Designing a minibinder against a bacterial COQ10 START domain protein

The target is a bacterial Coenzyme Q-binding protein COQ10 START domain-containing protein.

Target sequence: MPQVEKSALVMYSTQEMFDLVNDVSAYPDFLPNCSGAKVLSSSNEEMTASLEITKAGLTKWFTTKNIFEGNKVKMQLVDGPFKSLQGYWEFVELDEQACKVNLKLEFEFASKLIELAFGKVFNEVAKNMVSAFTQRAKSVYGAR

Starting binder: PPLSEERLEAIAKRIRELFAKLLEEEEKEAAEKGGDDDPVSSLIDEFYEIIRANGISEEDLERLEELLEKSQ

Modelled complex:
């Protein structure tokens, strides 16, 4: 089962990093191969959102429910080219303006063809996601 | 425009050959790993060349997926 587990220490608060992760509409602006995003519903407790991943002219949309539980955002598959997808973001406060950002993601593609077409690109996006959000934080909040 | 069934089946045959090669490489990787060339990466590149050369759309990919599942 493919698994991504990444973390980083950042000079931004838990709320600041939470807000970046939760700003799904902005993902196509800075995530490589993310070509679209839609927020289908949103509340104080959860969000349902869709992302479009593109490689070599081929695109696939997938939809997750992101549940806000304390310092975690839990991700569950709603629809997409996966047999399974689940994971979480976790924001661990280190200081008023610093936190540890953790990402854990587990997934299995729906078919070997989909895995061949999108497996490498999805893995690369997922593995670089923490770093991408760190750079996004500099763009949005300024270097610290 | 949508690919004919005959062309799609020919492409599916080539993709089945790639699956067989990928499975063979997975078996080698389980026994031993190494080498200067990355044969899995080369096979993935070959797949993308098939996609590009034939103008495979998302709809064609779905049709291919169905054809490849029927071969099981």

Every structure and outcome here comes from computer prediction, and none has been checked by experiment.

We begin with three replacements in the binder: phenylalanine 19 to leucine, lysine 33 to glutamate and isoleucine 51 to proline. The variant scores below the start, which remains our working design. Originally, Phe19 in helix 1 rests against the target's Lys112, Leu113 and Leu116, Ile51 in helix 2 meets its Leu58, and Lys33 sits in a loop without a lasting partner. The variant cannot be placed reliably, so we can only suspect that proline disturbs the helix or leucine covers too little surface.

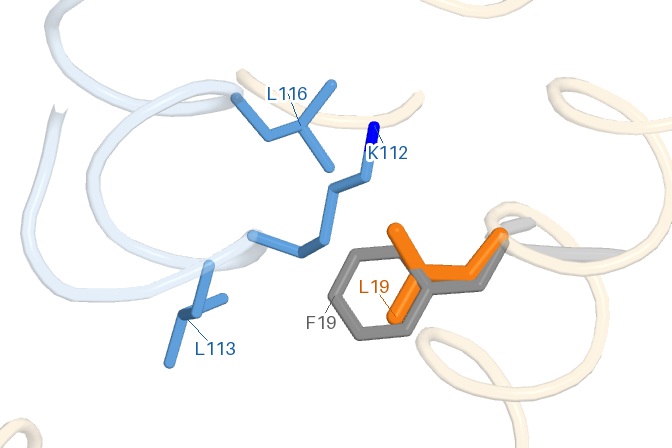
Phenylalanine 19 to leucine, overlaid on the earlier pose, with the old side chain gray, the new one orange, and target Lys112, Leu113 and Leu116 blue. Throughout, dashed lines are the polar contacts of just the one model drawn; the description keeps to bonds found in a majority of the models.

Next come leucine 23 to glutamate and leucine 61 to phenylalanine. Predicted affinity rises sharply, and both are kept. Position 23, in helix 1, makes no stable contact either way. In helix 3, Leu61 touches the target's Leu58 and Leu113, while Phe61 also reaches its Lys60, Ala117 and Phe118. The ring probably fills a largely hydrophobic patch better, outweighing a lost hydrogen bond from binder Glu58 to target Thr59.

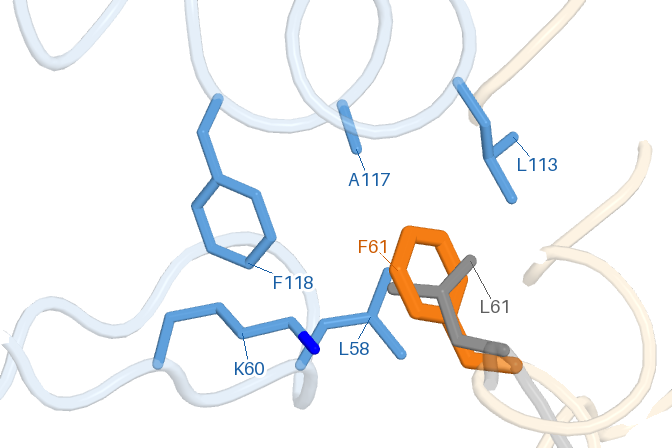
Leucine 61 to phenylalanine, among target Leu58, Lys60, Leu113, Ala117 and Phe118.

Now we change phenylalanine 19 to isoleucine and serine 41 to aspartate. This scores above the working design and takes its place. Ile19 gives up target Leu116, but Asp41 in helix 2 forms a salt bridge with target Lys120, which serine only grazes. That charge pair is a plausible source of the gain, though this step does not isolate it.

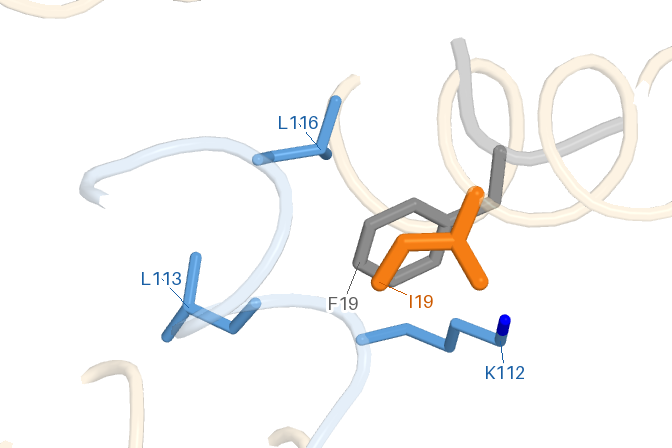
Phenylalanine 19 to isoleucine, beside target Lys112, Leu113 and Leu116.

With glutamate 23 to aspartate and glutamate 58 to lysine, predicted affinity is essentially unchanged, and neither is adopted. Asp23 adds a salt bridge to target Lys112, while Lys58 in helix 3 still touches target Thr59 but loses the hydrogen bond. The two effects may cancel.

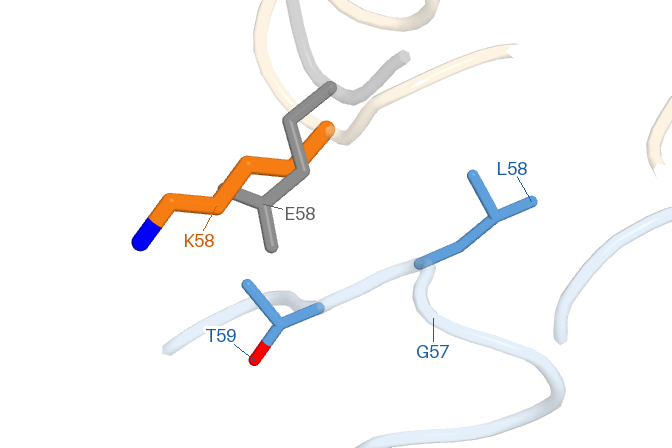
Glutamate 58 to lysine, near target Gly57, Leu58 and Thr59.

The next step takes glutamate 65 to tyrosine and leucine 68 to lysine, both in helix 3. Predicted affinity falls steeply, so we discard them. Tyr65 gains target Ile114 but gives up glutamate's salt bridge to target Lys60, and Lys68 loses leucine's contact with target Leu113. A charged side chain is probably poor cover for that hydrophobic residue.

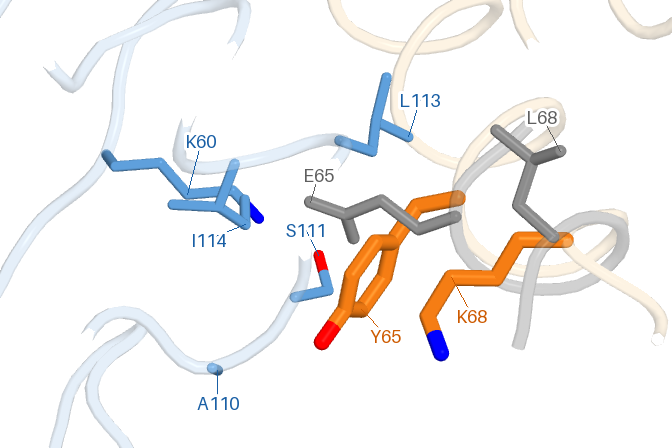
Glutamate 65 to tyrosine and leucine 68 to lysine, with target Lys60, Ser111, Leu113 and Ile114.

Consider leucine 43 to methionine, isoleucine 44 to glutamate and leucine 64 to isoleucine. Together they score below the working design. Positions 43 and 64 have little contact with the target before or after. Glu44, in helix 2, stays against target Lys120 and adds a salt bridge to its Lys55, yet binder Phe61 loses touch with target Lys60 and Ile114. A new charge pair may not repay lost packing.

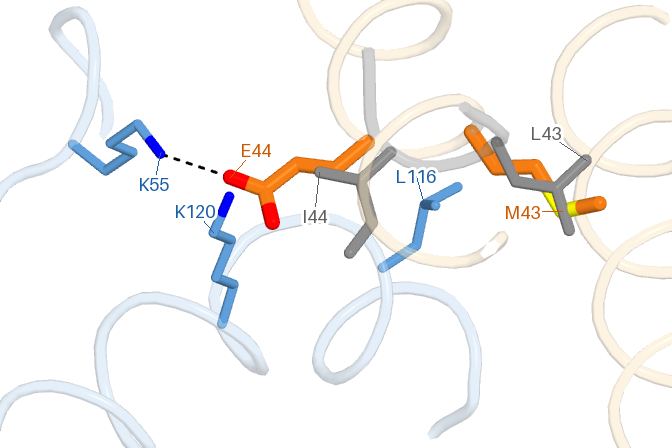
Isoleucine 44 to glutamate and leucine 43 to methionine, with target Lys55, Leu116 and Lys120.

We then try glutamate 26 to glutamine and phenylalanine 61 to tryptophan, and predicted affinity is lower. In helix 1, Gln26 trades a salt bridge with target Lys112 for hydrogen bonds to that residue and target Glu115. Trp61, although larger, loses the target's Lys60, Ile114 and Phe118, suggesting that shape matters here as well as size.

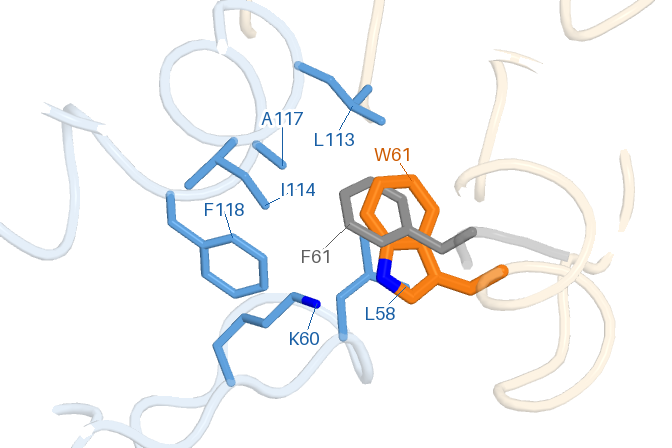
Phenylalanine 61 to tryptophan, among target Leu58, Lys60, Leu113, Ile114, Ala117 and Phe118.

Isoleucine 56 to methionine, paired with phenylalanine 61 to leucine, scores far below the working design. Loop position 56 only brushes target Leu58 with either side chain. Leu61 retreats to the target's Leu58 and Leu113, and binder Glu65 loses its salt bridge to target Lys60. The missing ring is the likelier cause, mirroring the earlier gain.

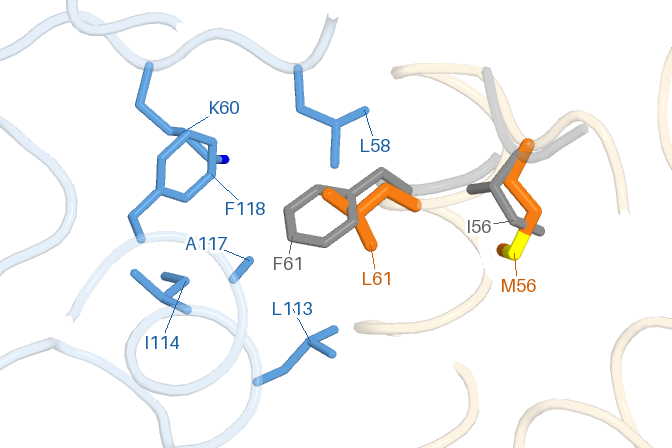
Phenylalanine 61 to leucine and isoleucine 56 to methionine, with target Leu58, Lys60, Leu113 and Phe118.

What about phenylalanine 47 to methionine and isoleucine 56 to leucine? Predicted affinity is much lower. Met47, in helix 2, meets target Leu113, Leu116 and Ala117 just as phenylalanine does, and Leu56 stays peripheral. Binder Tyr48 loses target Ala56, but the contacts hardly explain so large a drop. Perhaps a flexible chain supports this surface less well than a rigid ring.

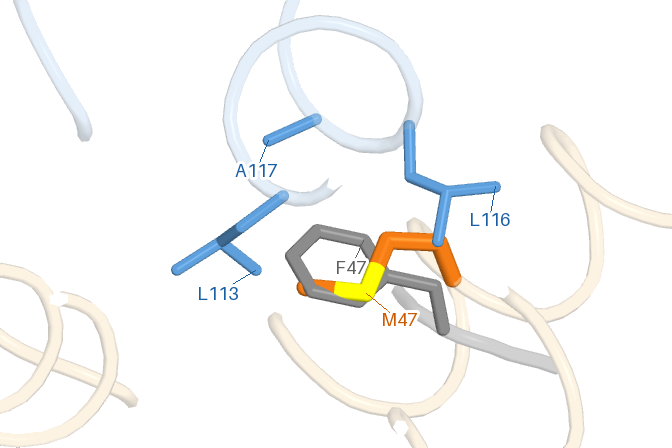
Phenylalanine 47 to methionine, against target Leu113, Leu116 and Ala117.

When we change phenylalanine 47 to arginine and glutamate 65 to valine, predicted affinity falls a long way. No dependable arrangement of the complex emerges, so the new contacts are unknown. Arginine would bring a charge to the target's hydrophobic Leu113, Leu116 and Ala117, and valine cannot keep glutamate's salt bridge to its Lys60. Either could contribute.

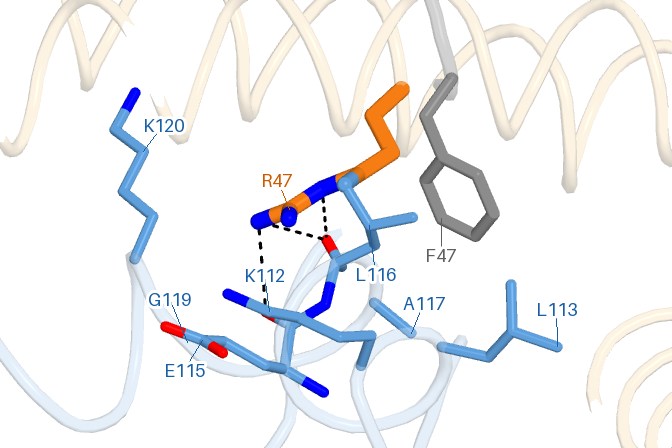
Phenylalanine 47 to arginine, with target Leu113, Leu116, Ala117 and their neighbours.

Our next pair is isoleucine 15 to valine and aspartate 41 to proline, which scores below the working design. Position 15, in helix 1, skims target Leu113 and Leu116 in both forms. Pro41 loses the salt bridge to target Lys120, again suggesting that the bridge helps, although proline may also alter the backbone.

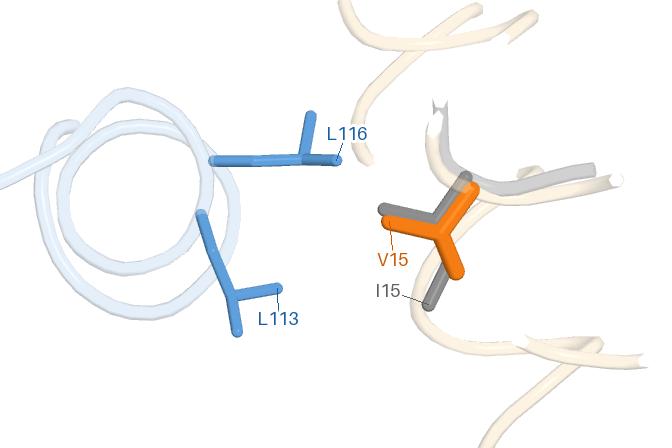
Isoleucine 15 to valine, near target Leu113 and Leu116.

Now take isoleucine 15 to phenylalanine, phenylalanine 61 to leucine and glutamate 65 to threonine. Predicted affinity is far lower. Phe15 settles more closely on target Leu113, but Leu61 again covers less than the ring does, and Thr65 loses the bridge to target Lys60 and scarcely reaches its Leu113. Extra packing from helix 1 apparently cannot offset these losses in helix 3.

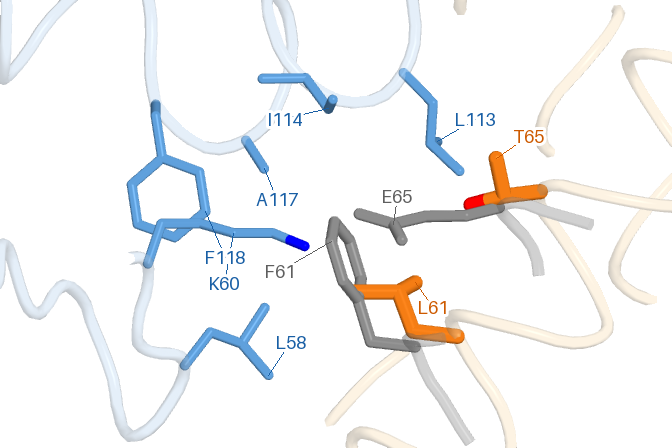
Phenylalanine 61 to leucine and glutamate 65 to threonine, with target Leu58, Lys60, Leu113 and Phe118.

Another step combines leucine 22 to lysine, glutamate 26 to arginine and phenylalanine 47 to methionine. It scores far below the working design. Both new positive residues in helix 1 form salt bridges with target Glu115. However, Met47 loses target Leu113, and binder Glu65 shifts from the target's Lys60 and Leu113 to its Ser111 and Ile114. Both variants carrying Met47 fare badly, which casts suspicion on it without proving the case.

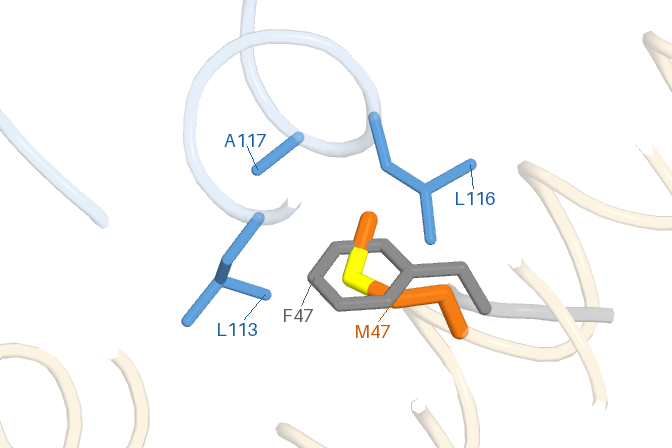
Phenylalanine 47 to methionine, beside target Leu113, Leu116 and Ala117.

We turn to glutamate 26 to lysine and glutamate 58 to aspartate. Predicted affinity rises, and both enter the working design. Glu26 pairs with target Lys112 but lies near the negative target Glu115, and Lys26 turns that likely repulsion into a salt bridge. The shorter Asp58 keeps the hydrogen bond to target Thr59, adds one to its backbone and touches target Leu58. Either replacement, or both, could account for the gain.

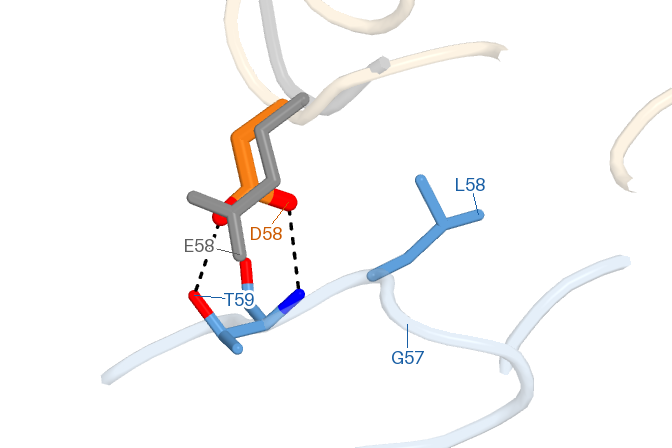
Glutamate 58 to aspartate, near target Gly57, Leu58 and Thr59.

From there we try glutamate 23 to serine, tyrosine 48 to arginine and phenylalanine 61 to histidine. Predicted affinity falls sharply, and all are dropped. Beforehand, Glu23 touches target Lys112, while Tyr48 in helix 2 lies against the target's Lys55, Ala56 and Ala117 and hydrogen bonds to the Ala117 backbone. The variant's placement is too uncertain to read contacts. Arginine may be repelled by target Lys55, and histidine may be too polar for the patch that Phe61 fills.

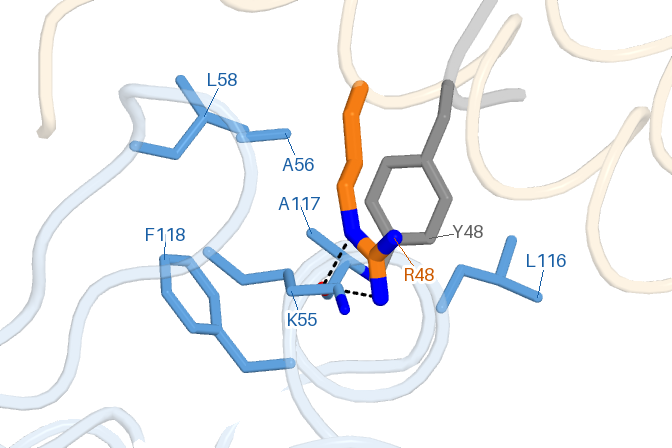
Tyrosine 48 to arginine, with target Lys55, Ala56, Ala117 and nearby residues.

With leucine 22 to valine, isoleucine 51 to valine and glutamate 65 to aspartate, predicted affinity is higher, and all three are kept. Position 22 remains at the fringe of target Leu116, and Val51 preserves the contact with target Leu58. Asp65 stays on the target's Leu113, leaves its Lys60 and Ile114, and hydrogen bonds to its Ser111. The shorter acid may fit better, but the contacts do not settle which replacement helps.

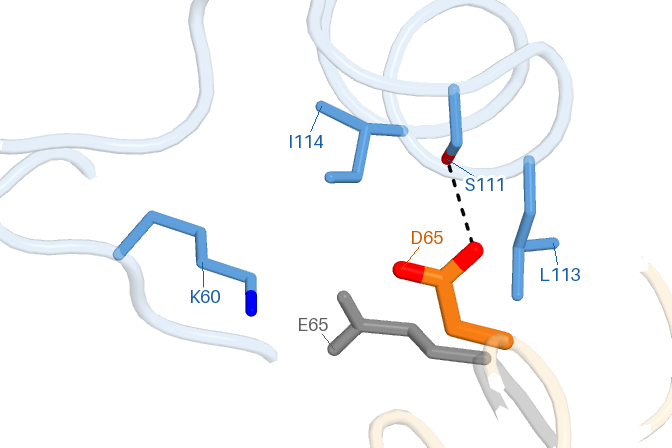
Glutamate 65 to aspartate, with target Lys60, Ser111, Leu113 and Ile114.

This working design is the best overall, scoring far above the start with a confidently predicted interface. Its sequence is: PPLSEERLEAIAKRIRELIAKVEEEKEKEAAEKGGDDDPVDSLIDEFYEIVRANGISDEDFERLDELLEKSQ

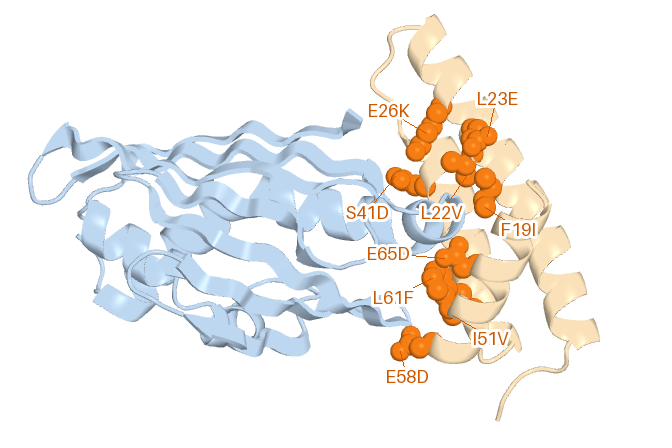
The whole complex, with the target pale blue, the binder pale orange and side chains that differ from the start as orange spheres.

So what does this target want? The predictions favor an aromatic core on the binder. Phe47 and Phe61 share the hydrophobic surface around target Leu58, Leu113 and Ala117, while Tyr48 adds packing and a hydrogen bond to the target backbone. Aliphatic side chains at binder positions 15, 51 and 68 complete the cover.

Around that core, they favor matched polar partners: binder Lys26 for target Glu115, binder Asp41 for target Lys120, and short acids at binder positions 58 and 65 for target Thr59 and Ser111. The binder's Glu23 and Glu62 also pair with the target's Lys112 and Lys60, respectively.

Because replacements come in groups, each preference is an inference. Still, the predictions disfavor variants with leucine, tryptophan or histidine at binder position 61, methionine or arginine at 47, a positive charge at 48 or 68, or proline in helix 2. They favor keeping the hydrophobic core intact over adding salt bridges at its expense.